Researcher: The target is a stress-response A/B barrel domain-containing protein from Hydnomerulius pinastri MD-312.

Target sequence: MASPTHALPPIIAMPIHHTVLLKLKQGVSLADIEKVKSSLFSLPSKIPAFTSAKAGKTIPHALDHGFDTGVIFEFKDEDALMNGYMPHKAHTDYAEETAQYIEGQSCIQPTST

Starting minibinder sequence: NRLKLAMMEAKFYIMMLKRAAKSGKADAASAMENFYRQIERTMDELPPELQEAVRKVIEAIKKGDEESFDKAFEALKELMRRVARRAR

In silico complex, binder last:
């Protein structure tokens, strides 16, 4: 009789794929490039809200419009992204420490619609 | 909800822009350029009244007027709460 909680369709609880593509400034030293990438790639281990993360130096051709690095950060829902990730100290520290090295950034956040 | 995410993202980058403007660091200008670009990216997702409120906050940051910033930012946050209530 009672519909179990597992009856909710997966499409109602949409994971958020926070996709970030970075283009670093010309002339940034190898050490600073490594610092940016290391800092970005370390966020999943510092922030509990993550459910998964994928990162790569070389992005498939569709993403190779001058961008050097890409990540796909996954969160279980909007709350995890908005309240678990965005305001987290590790994220704000990363943003502050690395913004000077970034020439361009593209962000895509798929939604249910 | 795309609107809720855009509002949170705009608020985040506004705070980062404000911090960079106050920092006095040699790299502050290029960091500010990045944060400003991120705010502009989110603006298209915001309704016009929020866009207008964001512009007022940015103007206050440019002037370096702390009181104007505090007032504009509180007004923005209050408007965001109102808009969020409509989105449930």
């Amino acid at each position: 009789m009672a519909s179990p909680t597992h009856a909710l369709p997966p499409i109602i609880a949409m994971p958020i794929h926070h996709t970030v593509l970075l283009k670093l400034k010309q002339g940034v030293s190898l050490a600073d490039i490594e610092k940016v990438k290391s800092s970005l790639f370390s966020l999943p281990s510092k922030i509990p809200a993550f459910t998964s993360a994928k990162a790569g130096k070389t992005i498939p051709h569709a993403l190779d419009h001058g961008f050097d690095t890409g990540v796909i950060f996954e969160f279980k829902d909007e709350d995890a992204l908005m309240n678990g990730y965005m305001p987290h100290k590790a994220h704000t520290d990363y943003a502050e420490e690395t913004a000077q090295y970034i020439e361009g950034q593209s962000c895509i956040q798929p939604t249910s619609t | 909800n795309r609107l809720k995410l855009a509002m949170m993202e705009a608020k985040f980058y506004i705070m980062m822009l404000k911090r960079a403007a106050k920092s006095g660091k040699a790299d502050a200008a290029s960091a500010m350029e990045n944060f400003y670009r991120q705010i502009e990216r989110t603006m298209d997702e915001l309704p016009p009244e929020l866009q207008e409120a964001v512009r007022k906050v940015i103007e206050a940051i440019k002037k370096g007027d702390e009181e104007s910033f505090d007032k504009a930012f509180e007004a923005l946050k209050e408007l965001m709460r109102r808009v969020a209530r409509r989105a449930r």

Modeller: The structures and outcomes here are all predictions, with no measurements behind them.

Researcher: Would swapping the starting binder for its K4R/M8Y/M80I variant improve our hit?

Modeller: No, a large setback is predicted. In the binder's first helix, K4 rests against target M82, and M8 against M82 and M86. Binder M80, in the fourth helix, has no consistent target contact. The variant cannot be placed reliably on the target, and no single replacement can be blamed.

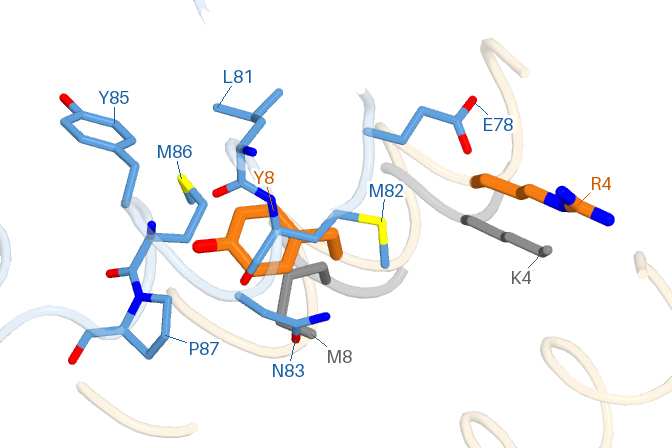
Binder M8Y and K4R are overlaid on the earlier pose near target M82 and M86, with old side chains gray, new ones orange and target residues blue. Only one of the repeated predictions is pictured each time, with dashes for its possible hydrogen bonds; some don't hold up in repeat predictions, and the text doesn't count them.

Researcher: Would N1S/L5M/M16V be a stronger or a weaker candidate?

Modeller: Stronger, by prediction, so it becomes the current lead. At the binder's tip, S1 hydrogen-bonds to target E78, which N1 only grazed. Flexible M5 keeps leucine's contact with target M82 and adds L81 and Q109, while the shorter V16 keeps T92 but gives up A95 and E96. Binder M15 gains target P87, and binder R37 loses its hydrogen bond to the target's E103 backbone. The credit belongs to the set.

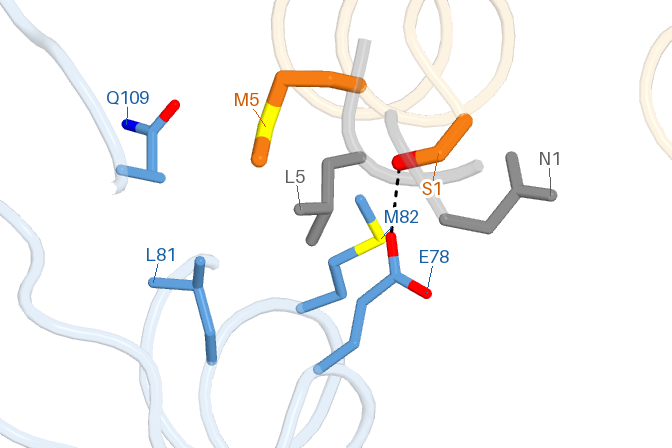
Binder L5M and N1S are shown with target E78, L81, M82 and Q109.

Researcher: Compare Y13T with the current lead: which binds more tightly?

Modeller: The lead, by a wide predicted margin. Y13, in the binder's first helix, hydrogen-bonds to target Q105, and with threonine no dependable binding mode emerges. Threonine keeps a hydroxyl but probably cannot replace the ring's reach or bulk.

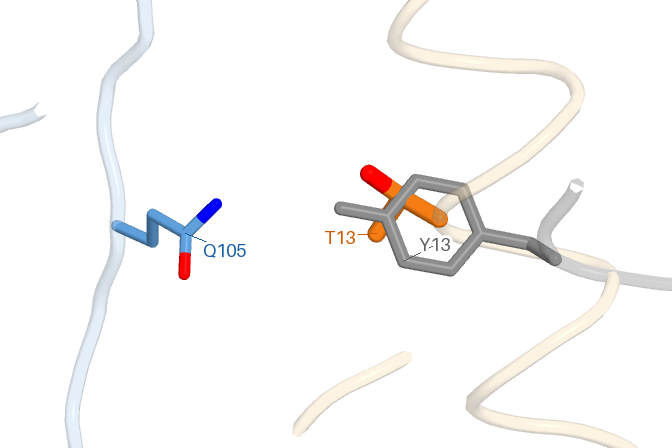
Binder Y13T is shown beside target Q105.

Researcher: Would moving to F12L/A31R/F35I be an improvement?

Modeller: No, a predicted setback. Binder F12 nestles among target M86, H91, T92 and A95. In the binder's second helix, F35 covers target A95 and A99, and A31 skims E96, A99 and Q100. The variant's placement is uncertain. Losing two aromatic rings could thin the packing, or arginine could crowd it.

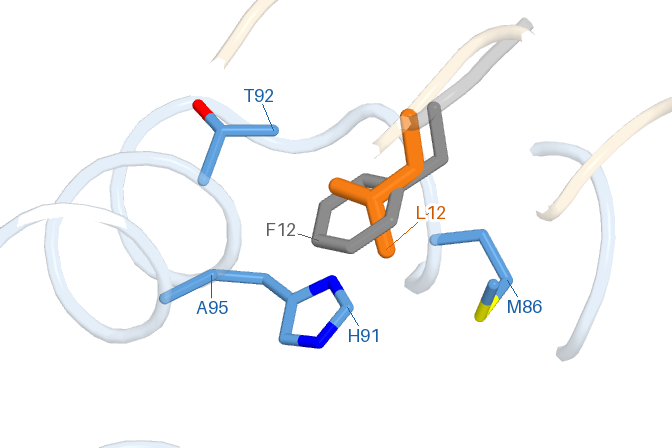
Binder F12L is shown among target M86, H91, T92 and A95.

Researcher: Is K4N/V16F/F35Y a stronger or a weaker candidate?

Modeller: Much weaker, the predictions suggest. In the lead, binder K4 meets target M82, V16 meets T92, and F35 meets A95 and A99. The variant finds no convincing fit. It shortens one side chain, enlarges another and adds a hydroxyl to the third, and any of these might contribute.

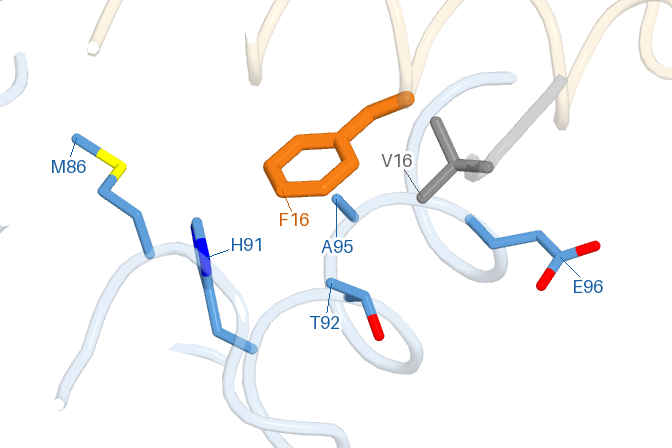
Binder V16F is shown near target T92, A95 and E96.

Researcher: Which binds more tightly, S1L or the current lead?

Modeller: The lead is predicted to. Leucine lies against target E78 but has no hydroxyl to bond with its carboxylate, which may explain the decline. Binder M15 also loses target P87, and binder D27 loses its hydrogen bond to target Q100.

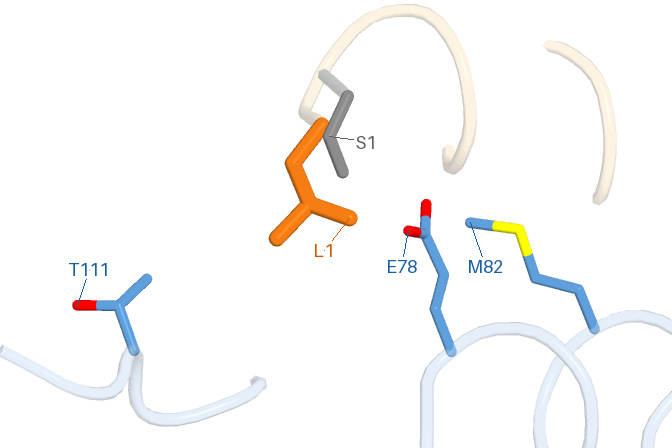
Binder S1L is shown with target E78, M82 and T111.

Researcher: Would V16F alone improve our hit?

Modeller: No, it is a large computed setback. Binder V16 sits against target T92, and phenylalanine there is enough to leave the complex ill-defined. Since methionine also fits at this position, the rigid, broad ring is probably hard to accommodate against the target helix.

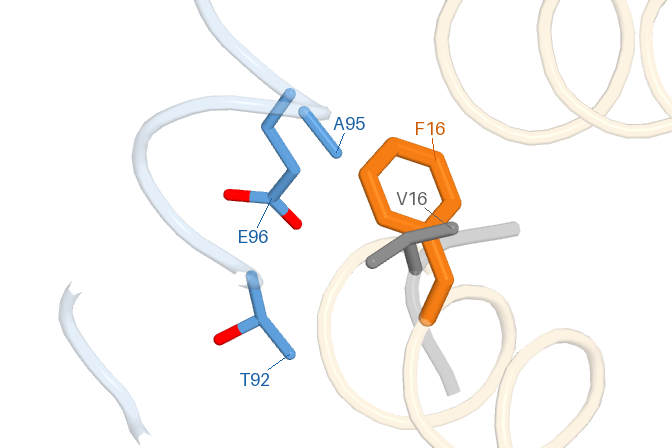
Binder V16F is overlaid on the earlier pose beside target T92, A95 and E96.

Researcher: Would F12D/R19Y/F35Q bind more strongly or more weakly?

Modeller: Far more weakly, by prediction. The binder's two phenylalanines cover the target surface around A95, while R19, in its first helix, touches and hydrogen-bonds to target T92. No trustworthy arrangement remains. Putting charged and polar groups on a largely nonpolar patch is plausibly costly, but R19Y may matter too.

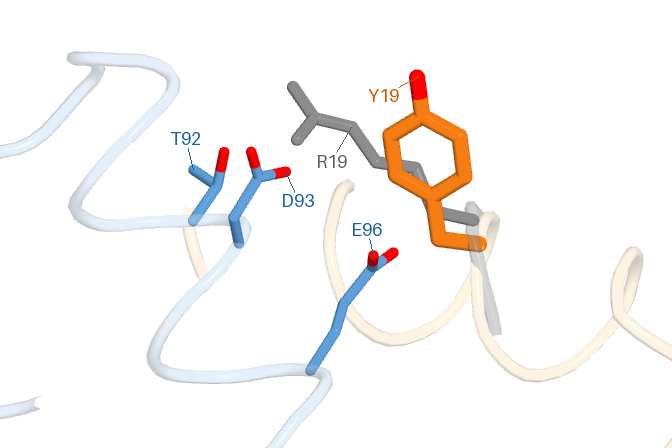
Binder R19Y is overlaid on the earlier pose beside target T92, D93 and E96.

Researcher: Between F35L and the current lead, which binds more tightly?

Modeller: Neither; they are predicted to be about equivalent, so F35 stays. Leucine keeps target A99 but loses A95. Binder V16 picks up A95 and binder A31 gains target Q100, while binder R19 and S30 lose packing against target T92 and Q100, respectively. The gains and losses seem to cancel.

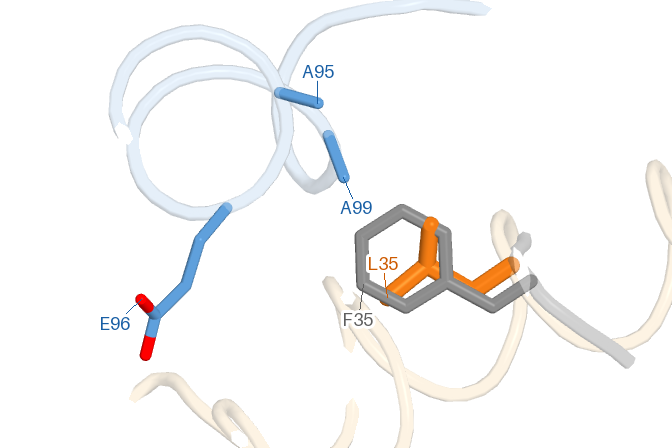
Binder F35L is shown with target A95, E96 and A99.

Researcher: Would adopting A20I improve our hit?

Modeller: Yes, an improvement is predicted, and it becomes the current lead. Alanine, in the binder's first helix, hardly reaches target E96, whereas isoleucine presses against E96 and A99. Binder V16 gains target A95, A31 gains A99, and S1 adds a backbone hydrogen bond to E78. Filling this space apparently outweighs losing binder Y13's hydrogen bond to target Q105, along with D27's bond and S30's packing at target Q100.

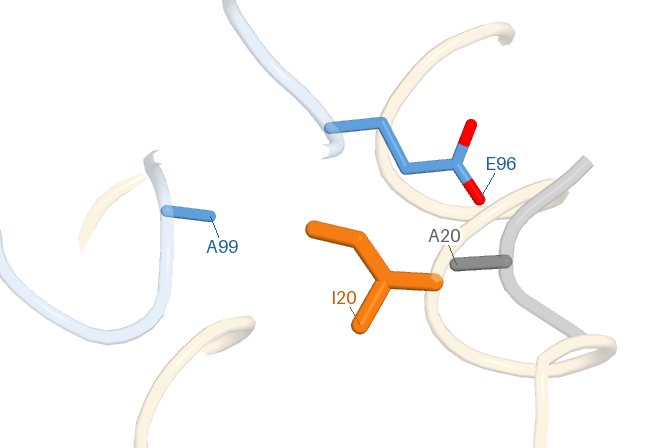
Binder A20I is shown with target E96 and A99.

Researcher: Would K4R/E9K/R37F be a stronger or a weaker candidate?

Modeller: Neither; its modelled binding is about the same, and the lead stays. Binder R4 rests on target M82 as lysine did, and K9 settles against M86, which glutamate only brushed. In the binder's second helix, R37 had regained its hydrogen bond to the target's E103 backbone, but F37 makes no lasting contact. Binder Q38 gains a bond to the target's Q105 backbone, perhaps compensating, while binder A31 loses target Q100.

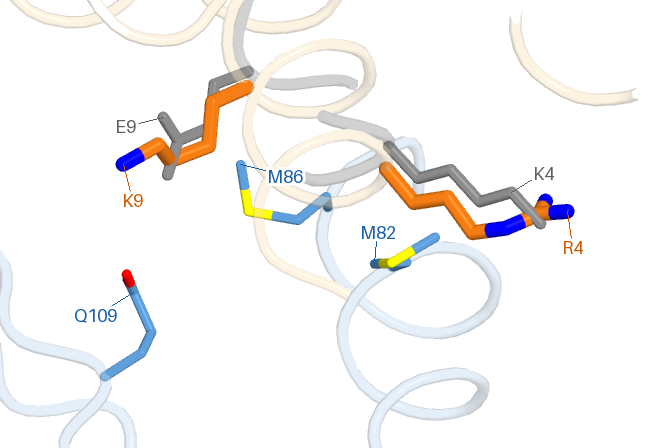
Binder K4R and E9K are shown with target M82, M86 and Q109.

Researcher: Compare K25Y/S30I/Q38N with the current lead: which holds the target more tightly?

Modeller: The lead, and by far, according to the predictions. In a binder loop, Y25 leans on target E96, which lysine only skimmed. In the second helix, I30 loses serine's hydrogen bond to the target's own K25, and N38, like glutamine, scarcely meets target Q105. The lost bond may matter, but these contacts do not explain so large a drop.

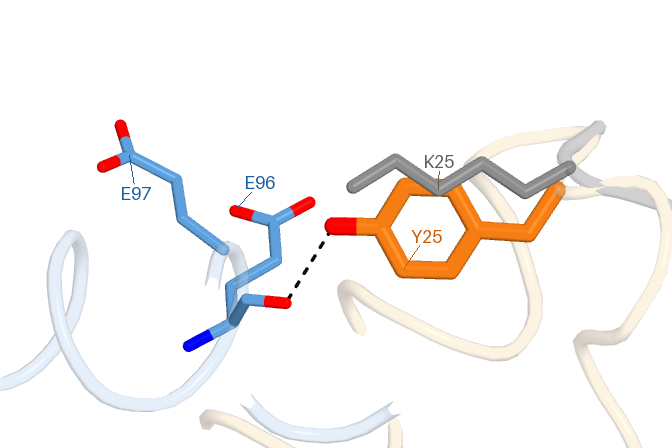
Binder K25Y is shown with target E96 and E97.

Researcher: Would switching to R19H be an improvement?

Modeller: No, a severe setback is expected. In this lead, binder R19 hydrogen-bonds to target T92 and forms salt bridges with D93 and E96. The variant has no well-defined position on the target. Histidine is shorter and mostly uncharged, so it probably cannot serve that acidic pair.

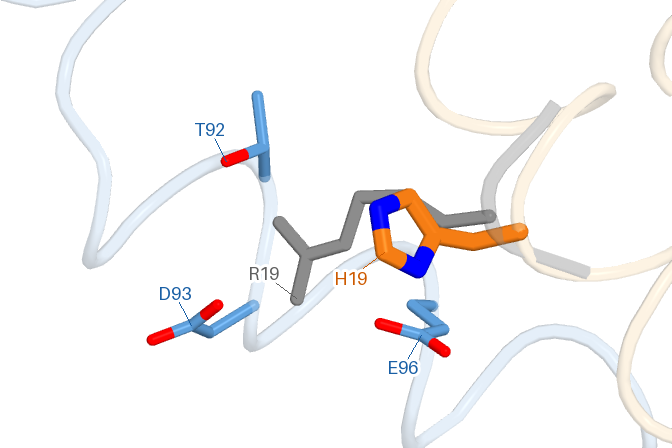
Binder R19H is overlaid on the earlier pose near target T92, D93 and E96.

Researcher: Is R19E a stronger or a weaker candidate?

Modeller: Much weaker, as modelled. The binder's salt-bridging arginine gives way to a negative charge, and no reliable complex results. Repulsion from target D93 and E96 is a likely reason.

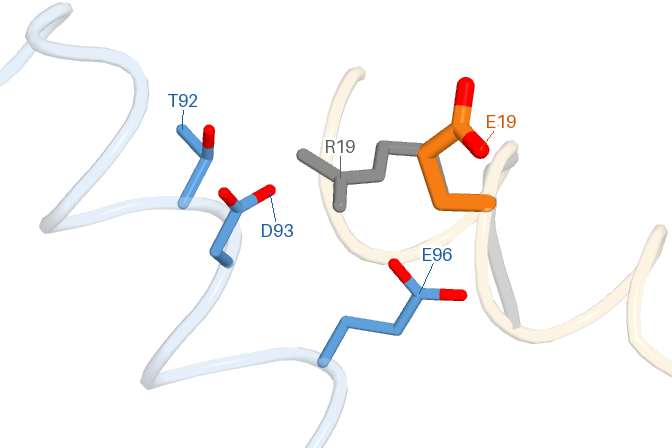
Binder R19E is overlaid on the earlier pose near target T92, D93 and E96.

Researcher: Which binds more tightly, the binder's K25R variant or the current lead?

Modeller: K25R is predicted to, and it is carried forward. The loop lysine only brushed target E96 and E97, whereas arginine hydrogen-bonds to Q100 and the backbone of E96. Its forked tip carries several donors, which probably lets it link both. Binder F35 also gains target A95, while binder A31 loses Q100.

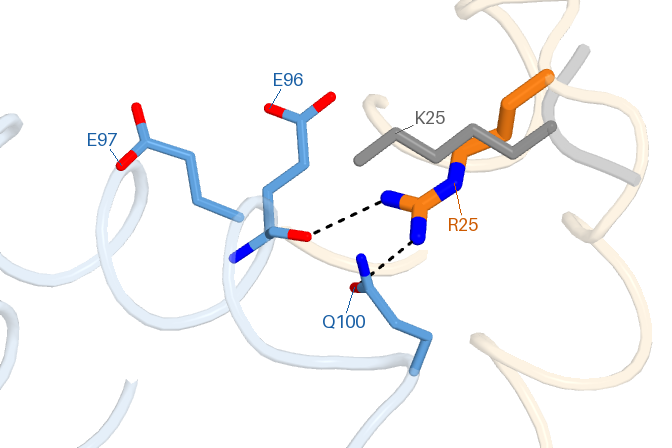
Binder K25R is shown with target E96, E97 and Q100.

Researcher: Would swapping the current lead for R19I improve our hit?

Modeller: No, the prediction is a large setback. Binder R19 lies along target T92, D93 and E96, making a polar interaction with each. With isoleucine the placement becomes doubtful, presumably because a short hydrocarbon offers neither charge nor hydrogen bonds.

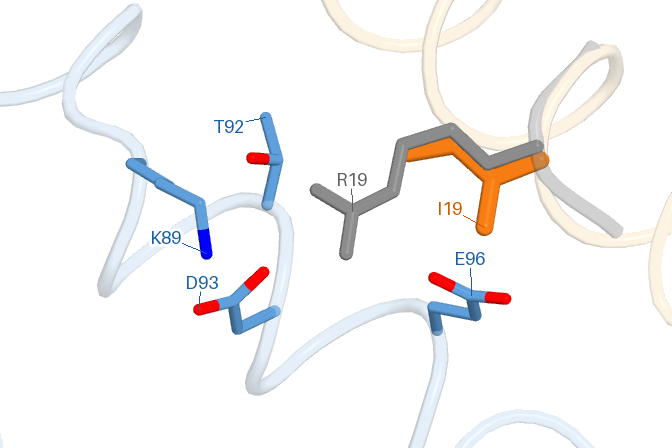
Binder R19I is overlaid on the earlier pose near target K89, T92, D93 and E96.

Researcher: Would M8Y/K11R/R19K be a stronger or a weaker candidate?

Modeller: Stronger, by prediction, and it becomes the current lead. In the binder's first helix, K11 had no regular partner, but R11 hydrogen-bonds to target N83 and the M82 backbone and rests on P87. Binder Y8 keeps target M82 but loses M86. Binder K19 retains the salt bridge to target D93 and packing against T92 and E96, though not arginine's polar bonds to those two. Binder M15 gains target P87 and T92, while F35 loses A99. R11 is a plausible source of the gain, but no variant isolates it.

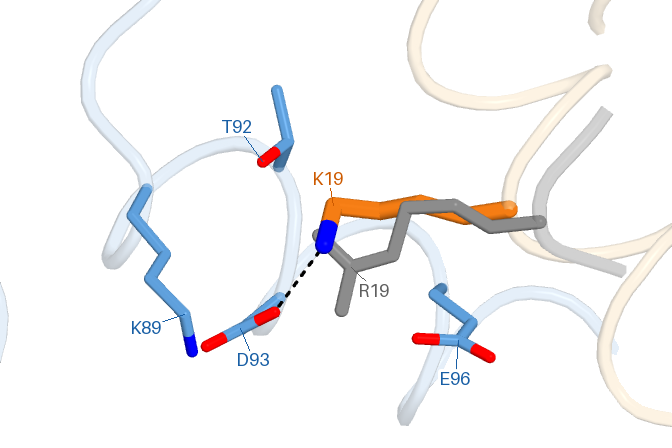
Binder R19K is shown with target K89, T92, D93 and E96.

Researcher: Which design comes out best overall?

Modeller: This one, carrying N1S/L5M/M8Y/K11R/M16V/R19K/A20I/K25R. It is predicted to bind far better than the start, with a confidently modelled interface.

Final sequence: SRLKMAMYEARFYIMVLKKIAKSGRADAASAMENFYRQIERTMDELPPELQEAVRKVIEAIKKGDEESFDKAFEALKELMRRVARRAR

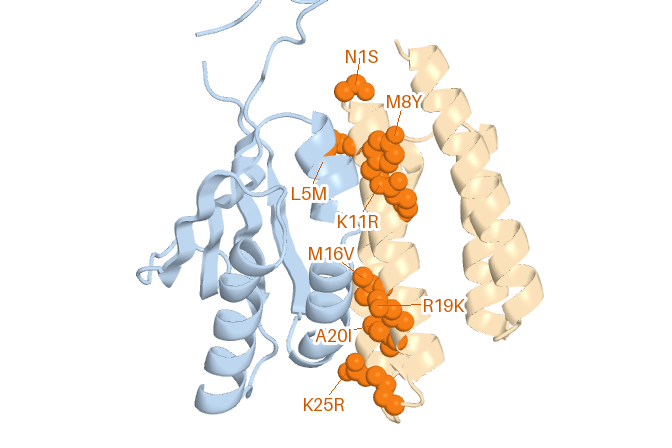
The whole final complex is shown with the target pale blue, the binder pale orange and side chains that differ from the start as orange spheres.

Researcher: What does this target want from a binder?

Modeller: The predictions favor a largely nonpolar face along the binder's first helix: M5 and Y8 on target M82, F12 among M86, H91, T92 and A95, and M15 and V16 around T92. They prefer isoleucine to alanine at binder position 20, against target E96. In the second helix, position 35 accepts phenylalanine or leucine.

Around that face, they favor a long, positive side chain at binder position 19, near target D93 and E96, and arginine at 25 for hydrogen bonding. Serine does better than leucine at position 1. The best design also bonds binder R11 to target N83, S30 to K25, N34 to Q105 and R37 to the E103 backbone, though their separate worth is unknown.

The predictions argue against histidine, glutamate or isoleucine at binder position 19, phenylalanine at 16 and threonine at 13. They also favor keeping binder F12 and S30, more tentatively, since those are only ever replaced alongside other residues.